# Editing a minibinder against a YubB ferredoxin-like domain

The target is a YubB ferredoxin-like domain-containing protein from Bacteroidota.

Target sequence: MSEPNSLYVKIKITKEKLDQFFHGKTPPQLPDDNWNAWWDTRKMYSKQALQNIPIYQGESNRHILDEFINDQDFACFEQYDAISQDWIFVSVFFSENYTEILPMLAFLKELAHYQDHDDKGTAIIYDFLWGDGSVMAYLEFSNQQATLKPYTKITEIAPTMLYIANQTLEKAVDSFNRKLEG

Starting binder: GRVVYLEDLPESARKGAKKIKLNTDSPEEYNRAVAQLRRIIAETPDEDIAESLENFIKRANAYVAMKRAKAAR

Backbone model:
């Protein structure tokens, strides 16, 4: 059985716009040049061209995210810092399968449209647990778009960004372990 | 079993830790591997190496605990 990769998200967004995103749904997406260029860089057996991007099903984006948060097996952590306007979401045990990863990327690409034009952010799906150096996805949030970068290895990620992602996920691990002890 | 590599350690400690095989499906093999890692922690004078290995053990323990809880349901 494959072990899951971890998910890290940190973006600047106003609380008002974040709430608007959460009350809505993620619309169907078709592969654009960014999706296709990124997909070409992924390695997998029997890879087929993207035809449609799978989308999470749910009543709202809030409900979809809450299904992760309320399932202890994902070891999630969510925080909004009103001073910095940073929304942070992590899942220590997220997924190893692109069938589950693709709809999360679509979810995050839609969220980017709700940022202000100058707001930034990063999302990373990578092997945090075991440190084998693999990166399944890297999203750069800029200009109200989330762009998939072609990175496949943590050595392609800025060291300061990787440090922040690792530290945030370590806090989620500590929280998970405390709950098991209690 | 899976051989797991510790990417966030200095090279000398990573090489020592990289030889330790973690089998998350075998409690006996897992406990032996953790015991070996704890000996490295106790013997290393470098606090950054010790912290990195402790964090790795925390991550591995959390994963094993999650798998055991999921199996019990």
């Amino acid at each position: 059985m494959s072990e899951p990769n971890s998910l890290y998200v940190k973006i600047k967004i106003t609380k008002e716009k974040l709430d608007q995103f959460f009350h809505g749904k993620t619309p169907p997406q078709l592969p654009d040049d960014n999706w296709n260029a990124w997909w070409d860089t992924r390695k997998m057996y029997s890879k087929q061209a993207l035809q449609n991007i799978p989308i999470y099903q749910g009543e709202s984006n809030r409900h979809i995210l809450d299904e992760f948060i309320n399932d202890q097996d994902f070891a999630c952590f969510e925080q909004y810092d009103a001073i910095s306007q940073d929304w942070i979401f992590v899942s220590v045990f997220f997924s190893e399968n692109y069938t589950e990863i693709l709809p999360m990327l679509a979810f995050l690409k839609e969220l980017a449209h709700y940022q202000d034009h100058d707001d930034k952010g990063t999302a990373i799906i990578y092997d945090f647990l075991w440190g084998d150096g693999s990166v399944m996805a890297y999203l750069e949030f800029s200009n109200q778009q989330a762009t998939l970068k072609p990175y496949t290895k943590i050595t392609e990620i800025a060291p300061t960004m990787l440090y922040i992602a690792n530290q945030t996920l370590e806090k989620a691990v500590d929280s998970f372990n405390r709950k098991l002890e209690g | 079993g899976r051989v797991v590599y510790l990417e966030d350690l200095p090279e000398s400690a990573r090489k020592g830790a990289k030889k330790i095989k973690l089998n998350t499906d075998s409690p006996e093999e897992y406990n032996r591997a953790v015991a070996q890692l704890r000996r490295i922690i106790a013997e290393t004078p470098d606090e950054d190496i010790a912290e990195s290995l402790e964090n790795f053990i925390k991550r591995a323990n959390a994963y094993v605990a999650m798998k055991r809880a999921k199996a019990a349901r």

All structures and outcomes here come from computation, and none was measured in the laboratory.

## Mutant 1

Q: What follows from editing Tyr63 to Glu and Lys70 to Leu in the binder's third helix?

A: The pair is predicted to weaken binding greatly, leaving no reliable pose. In the parent sequence, Tyr63 rests against target Glu3, Phe93 and Trp130, while Lys70 only grazes target Asp73. Replacing a ring with a negative charge in this largely aromatic patch is the likelier cause, though neither edit is tested alone.

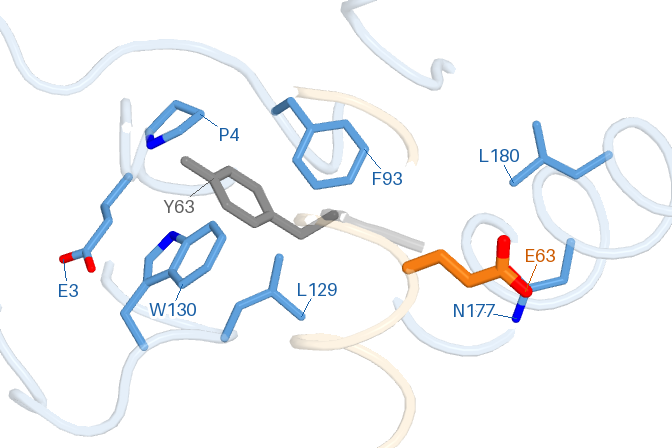
Tyr63 to Glu near target Glu3, Phe93 and Trp130, with the old side chain gray, the new one orange and target residues blue. Each close-up shows one of several predicted models, with close polar atoms joined by dashes; only those that persist from model to model count as bonds in the text.

## Mutant 2

Q: How do Lys58 to Glu and Tyr63 to Lys fare in the same helix?

A: The mutant ranks far lower and cannot be placed with confidence. Binder Lys58 normally forms a salt bridge with target Asp174, which glutamate would tend to repel, and position 63 again loses its ring. Either edit could be responsible.

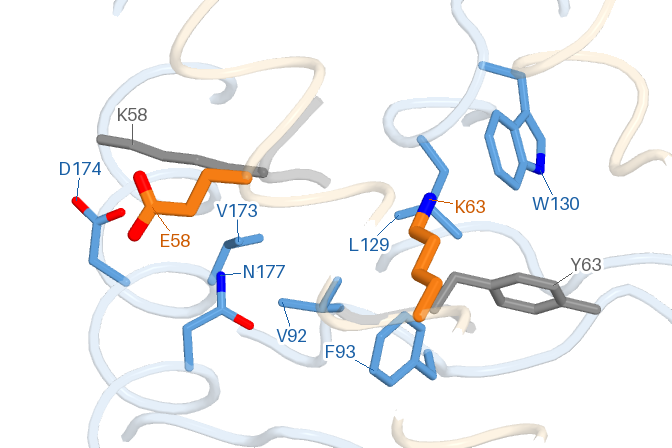
Tyr63 to Lys and Lys58 to Glu, laid onto the earlier pose, with target Phe93, Trp130 and Asp174.

## Mutant 3

Q: What about Arg14 to Lys in the binder's first helix, with Met66 to Ile in the third?

A: Together they are predicted to be deleterious. Position 14 has no lasting target contact either way. Ile66 keeps methionine's partners, target Asp73, Phe93 and Phe176, and binder Lys70 now leans on Asp73. The contacts do not explain the decline, although branched isoleucine may fit less comfortably than flexible methionine.

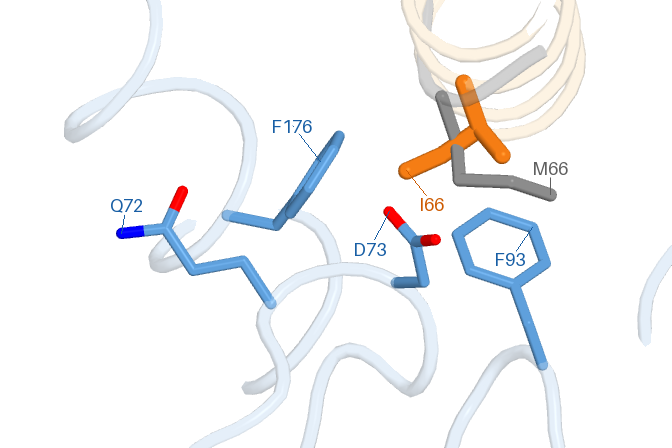
Met66 to Ile beside target Asp73, Phe93 and Phe176.

## Mutant 4

Q: What is the effect of Arg59 to Tyr in the binder's third helix?

A: Predicted binding weakens sharply, and no dependable pose remains. Arg59 hydrogen-bonds to the backbone of target Phe128 and Leu129, packs against both, and forms a salt bridge with target Glu170. Tyrosine is uncharged and probably cannot reproduce this network.

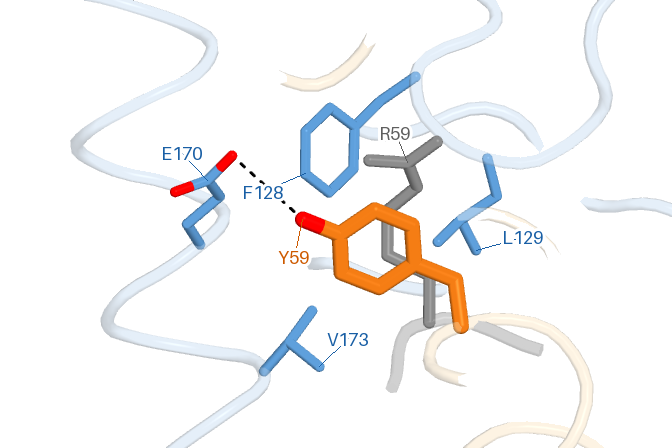
Arg59 to Tyr with target Phe128, Leu129 and Glu170.

## Mutant 5

Q: How does the binder respond to Arg2 to His in its N-terminal loop and Ala60 to Pro in its third helix?

A: It ranks much lower, with an uncertain placement. In the parent sequence, Arg2 pairs with target Glu3, and both Arg2 and Ala60 touch target Trp130. Proline cannot donate a backbone hydrogen bond and may distort the helix, but its effect is not separated from histidine's.

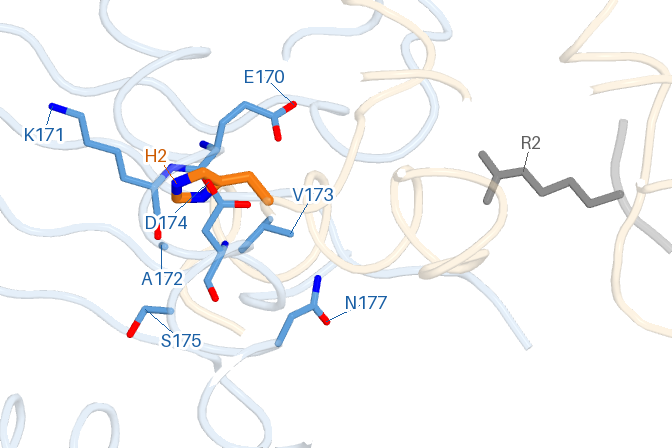
Arg2 to His, laid onto the earlier pose, with target Glu170, Val173 and Asp174.

## Mutant 6

Q: What does Met66 to Phe do in the binder's third helix?

A: This edit is predicted to be strongly deleterious, and the model finds no trustworthy pose. Methionine lies against target Asp73, Phe93 and Phe176. A rigid ring may be too bulky there, which suggests that shape matters as well as hydrophobicity.

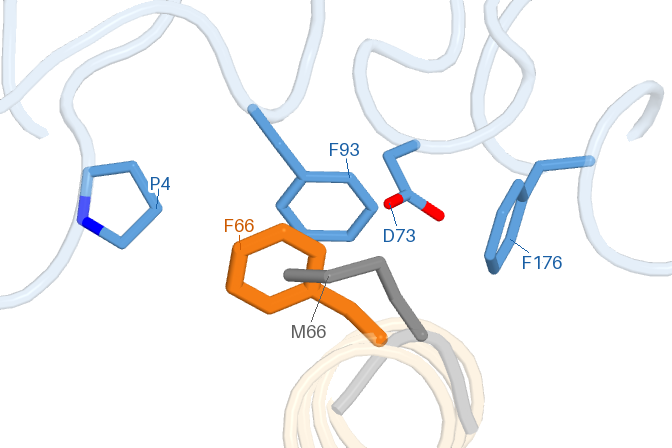
Met66 to Phe with target Asp73, Phe93 and Phe176.

## Mutant 7

Q: How do binder edits Lys58 to Arg and Met66 to Glu compare with the parent sequence?

A: They rank far lower, without a credible pose. Arginine keeps the charge that complements target Asp174, whereas Glu66 would bring a negative charge beside target Asp73 and the rings of Phe93 and Phe176. Chemistry points to Glu66, but Arg58 may contribute.

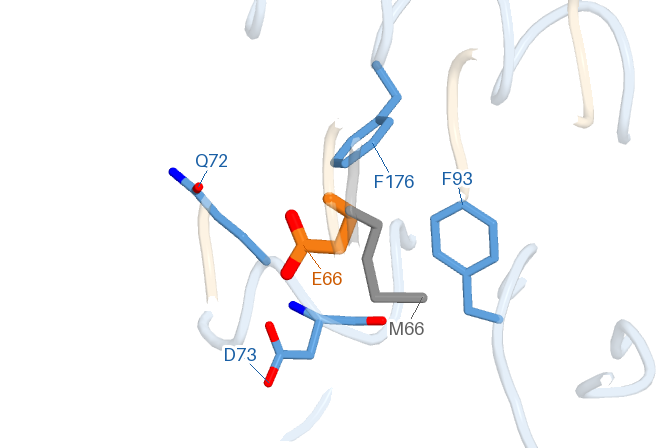
Met66 to Glu near target Asp73, Phe93 and Phe176.

## Mutant 8

Q: What happens with binder Lys58 to Tyr alone?

A: A large weakening of binding is predicted, and the pose becomes unreliable. Tyrosine cannot form lysine's salt bridge to target Asp174. The lost charge, the added bulk or both may be the cause.

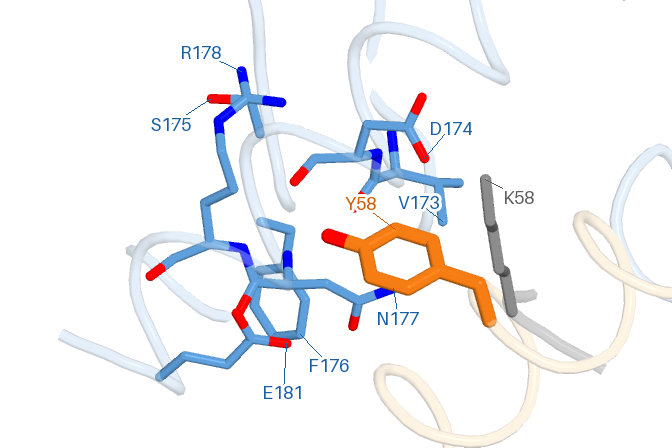
Lys58 to Tyr, laid onto the earlier pose, with target Asp174, Asn177 and Arg178.

## Mutant 9

Q: What comes of Ala62 to Ser in the binder's third helix?

A: The mutant ranks far lower and has no convincing placement. Alanine's methyl group sits against target Phe176. Serine adds a hydroxyl that may be poorly accommodated beside the ring, and it also favors helices less.

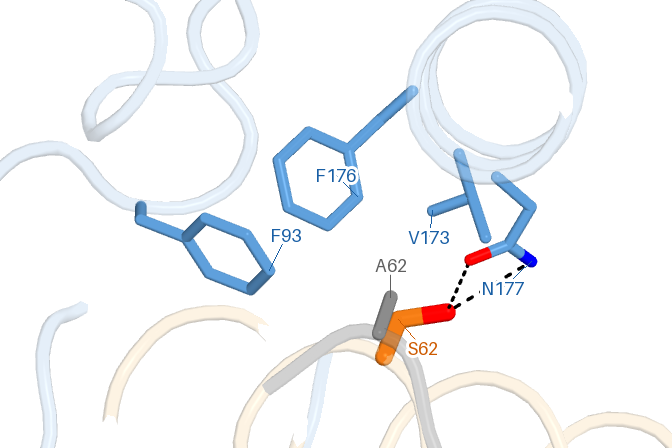
Ala62 to Ser with target Phe93, Val173 and Phe176.

## Mutant 10

Q: What results from Arg2 to Gly and Leu9 to Ile, both in loop regions of the binder?

A: The pair is predicted to strengthen binding, and this mutant becomes the parent sequence. Gly2 gives up the salt bridge to target Glu3 and only brushes target Trp130, while position 9 stays free of steady contact. Binder Gly1 gains a backbone hydrogen bond to Glu3, and binder Tyr63 reaches target Leu129. Binder Val4 leaves Trp130, and binder Arg59 stops packing against target Glu170.

A more flexible terminus may help, though neither edit can be credited alone. The Arg2 salt bridge appears dispensable, making proline the stronger suspect in mutant 5.

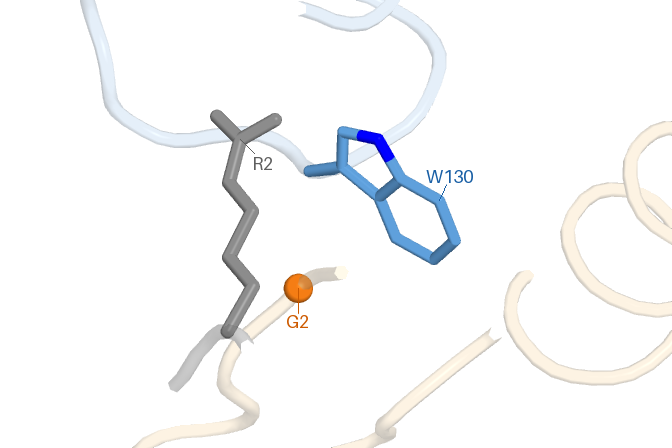
Arg2 to Gly near target Trp130, with the old binder laid onto the new pose.

## Mutant 11

Q: What is the effect of Leu22 to Glu in the binder's first helix and Glu28 to Asp in its second?

A: The mutant ranks higher, so both edits are carried forward. Leu22 had only skimmed target Trp130, and neither new residue holds a target contact. The pose shifts: binder Lys21 settles against Trp130 and binder Arg59 packs against target Glu170 again, while binder Gly1 and Tyr63 lose their contacts with target Glu3. The benefit is probably indirect, arising from how the binder sits.

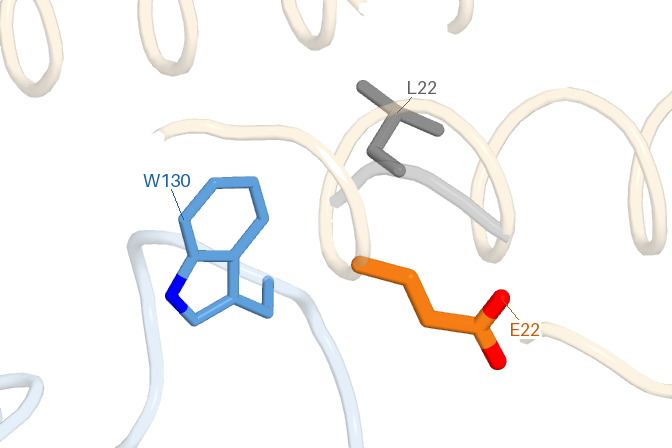
Leu22 to Glu near target Trp130.

## Mutant 12

Q: How do Lys70 to Val, in the binder's third helix, and Arg73 to Pro, at its C-terminus, fare?

A: They are predicted to weaken binding. Val70 packs against target Asp73, which lysine hardly reached, but proline abolishes the salt bridge from binder Arg73 to that aspartate. Removing both positive charges near an acidic residue plausibly outweighs the new packing.

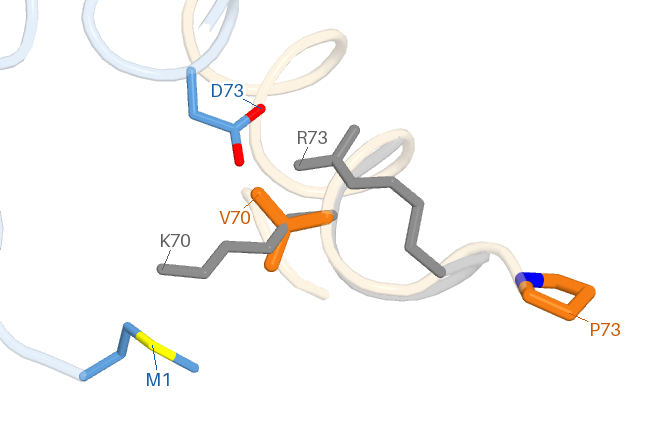
Lys70 to Val and Arg73 to Pro with target Met1 and Asp73.

## Mutant 13

Q: What follows from Val3 to Gln in the binder's N-terminal loop and Ala62 to Leu in its third helix?

A: This combination ranks lower. Gln3 keeps valine's contact with target Asn166 and adds packing and a hydrogen bond to the backbone of target Phe128. Leu62 extends beyond target Phe176 to Phe93, Val173 and Asn177. However, binder Met66 loses Phe176 and binder Tyr63 loses target Pro4. Leucine may crowd out its neighbors, although the edits are not separated.

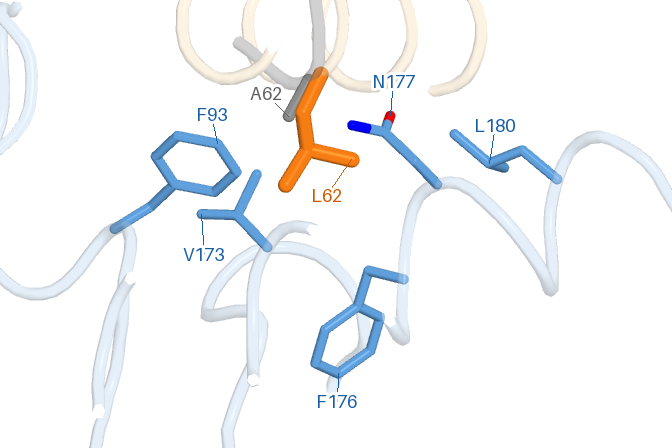
Ala62 to Leu among target Phe93, Val173, Phe176 and Asn177.

## Mutant 14

Q: What does Ala35 to Glu do in the binder's second helix?

A: It is predicted to be neutral, and the parent sequence stays. Neither side chain has a steady target contact, which probably explains the tolerance. A new contact between binder Leu6 and target Gly131 brings no evident advantage.

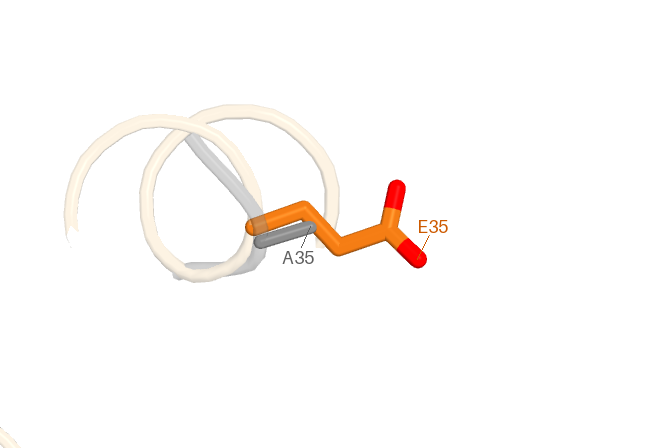
Ala35 to Glu, with no target residue close enough to be drawn.

## Mutant 15

Q: What comes of Ala17 to Met in the binder's first helix?

A: The edit is predicted to be beneficial and joins the parent sequence. Alanine had no lasting contact, and methionine only just reaches target Trp130. Elsewhere, binder Val3 gains packing against target Tyr163, and binder Tyr5 against target Thr155. Methionine may therefore act mainly by repositioning the N-terminal loop.

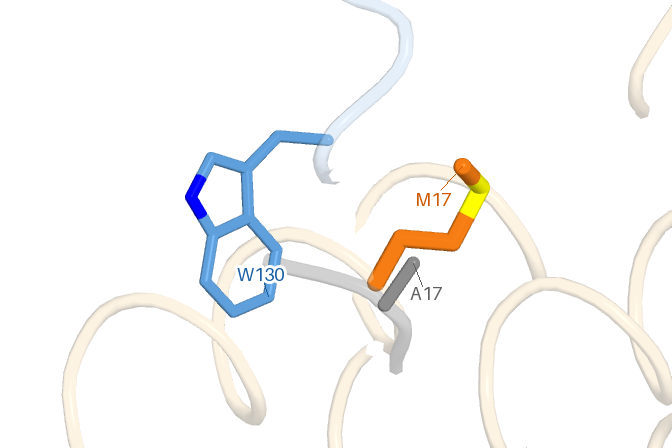
Ala17 to Met near target Trp130.

## Mutant 16

Q: How does binder Arg59 to Leu compare with the parent sequence?

A: Predicted binding is weaker. Leucine packs against target Phe93, Phe128 and Trp130, but forfeits the backbone hydrogen bonds to Phe128 and Leu129 and the salt bridge to Glu170. Binder Lys21 gains a hydrogen bond to the Trp130 backbone and binder Asn55 gains one to Glu170, while binder Thr24 leaves Trp130. As with tyrosine, the result suggests that nonpolar surface cannot replace arginine's polar network.

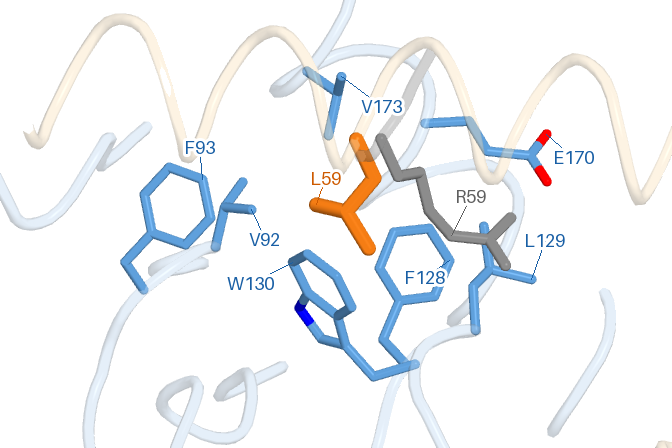
Arg59 to Leu with target Phe93, Phe128, Leu129, Trp130 and Glu170.

## Mutant 17

Q: What happens with Val3 to Ser and Leu6 to Phe in the binder's N-terminal loop?

A: The pair is predicted to be deleterious. Ser3 trades packing against target Leu162 and Tyr163 for a hydrogen bond to target Asn166. Phe6, like leucine, merely grazes target Gly131, and binder Arg59 shifts its packing from target Glu170 to Val173. Position 3 may prefer a nonpolar side chain, though both polar replacements come with a second edit.

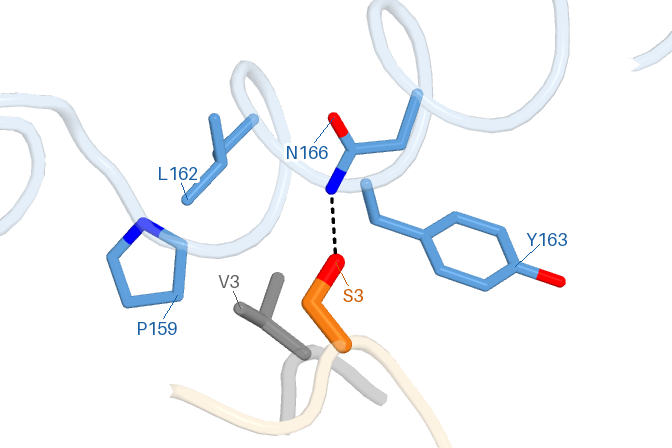
Val3 to Ser with target Leu162, Tyr163 and Asn166.

## Mutant 18

Q: What is the effect of Ala65 to Leu in the binder's third helix?

A: The mutant ranks about level with the parent sequence, which is retained. Alanine scarcely reaches target Leu180, whereas leucine packs against Leu180 and Glu181, and binder Lys58 gains a backbone hydrogen bond with target Asn177. Why these contacts bring no predicted gain is unclear.

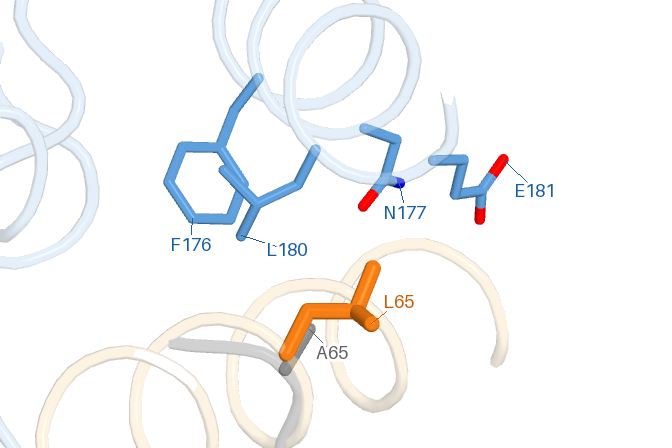
Ala65 to Leu beside target Leu180 and Glu181.

## The best design and what the target favors

The best design is mutant 15, which carries Arg2 to Gly, Leu9 to Ile, Ala17 to Met, Leu22 to Glu and Glu28 to Asp. It ranks far higher than the starting binder, and its predicted interface is confident.

Final binder: GGVVYLEDIPESARKGMKKIKENTDSPDEYNRAVAQLRRIIAETPDEDIAESLENFIKRANAYVAMKRAKAAR

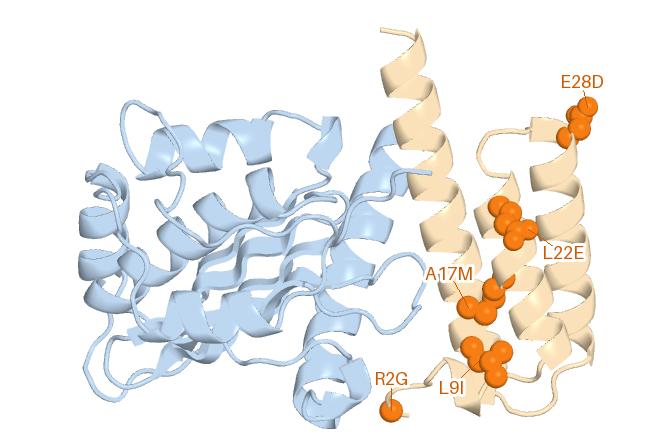
The final complex, with the target pale blue, the binder pale orange and side chains that differ from the start as orange spheres.

The predictions favor an intact third helix at the heart of the interface. Its polar anchors are Lys58, facing target Asp174, and Arg59, facing target Glu170 and the backbone of Phe128 and Leu129. Its packing face favors small, nonpolar Ala62 against target Phe176, flexible Met66 against target Asp73, Phe93 and Phe176, and probably an aromatic residue at 63, where tyrosine meets target Pro4, Phe93, Leu129 and Trp130 and hydrogen-bonds to the Ser2 backbone.

Around this core, binder Lys21, Thr24, Phe56 and Ala60 also lie against target Trp130. Binder Val3 packs against target Leu162 and Tyr163, and binder Tyr5 against target Ile154 and Thr155. Positive charge at binder positions 70 and 73 appears to suit target Asp73.

The predictions disfavor removing the charge at binder position 58 or 59, a hydroxyl at 62 and a ring at 66. Paired edits also argue, less firmly, against proline at 60, bulk at 62, charge at 63 or 66 and polar residues at 3. The predicted gains come from edits outside the third helix that make little direct contact, and added contacts alone do not ensure a higher rank.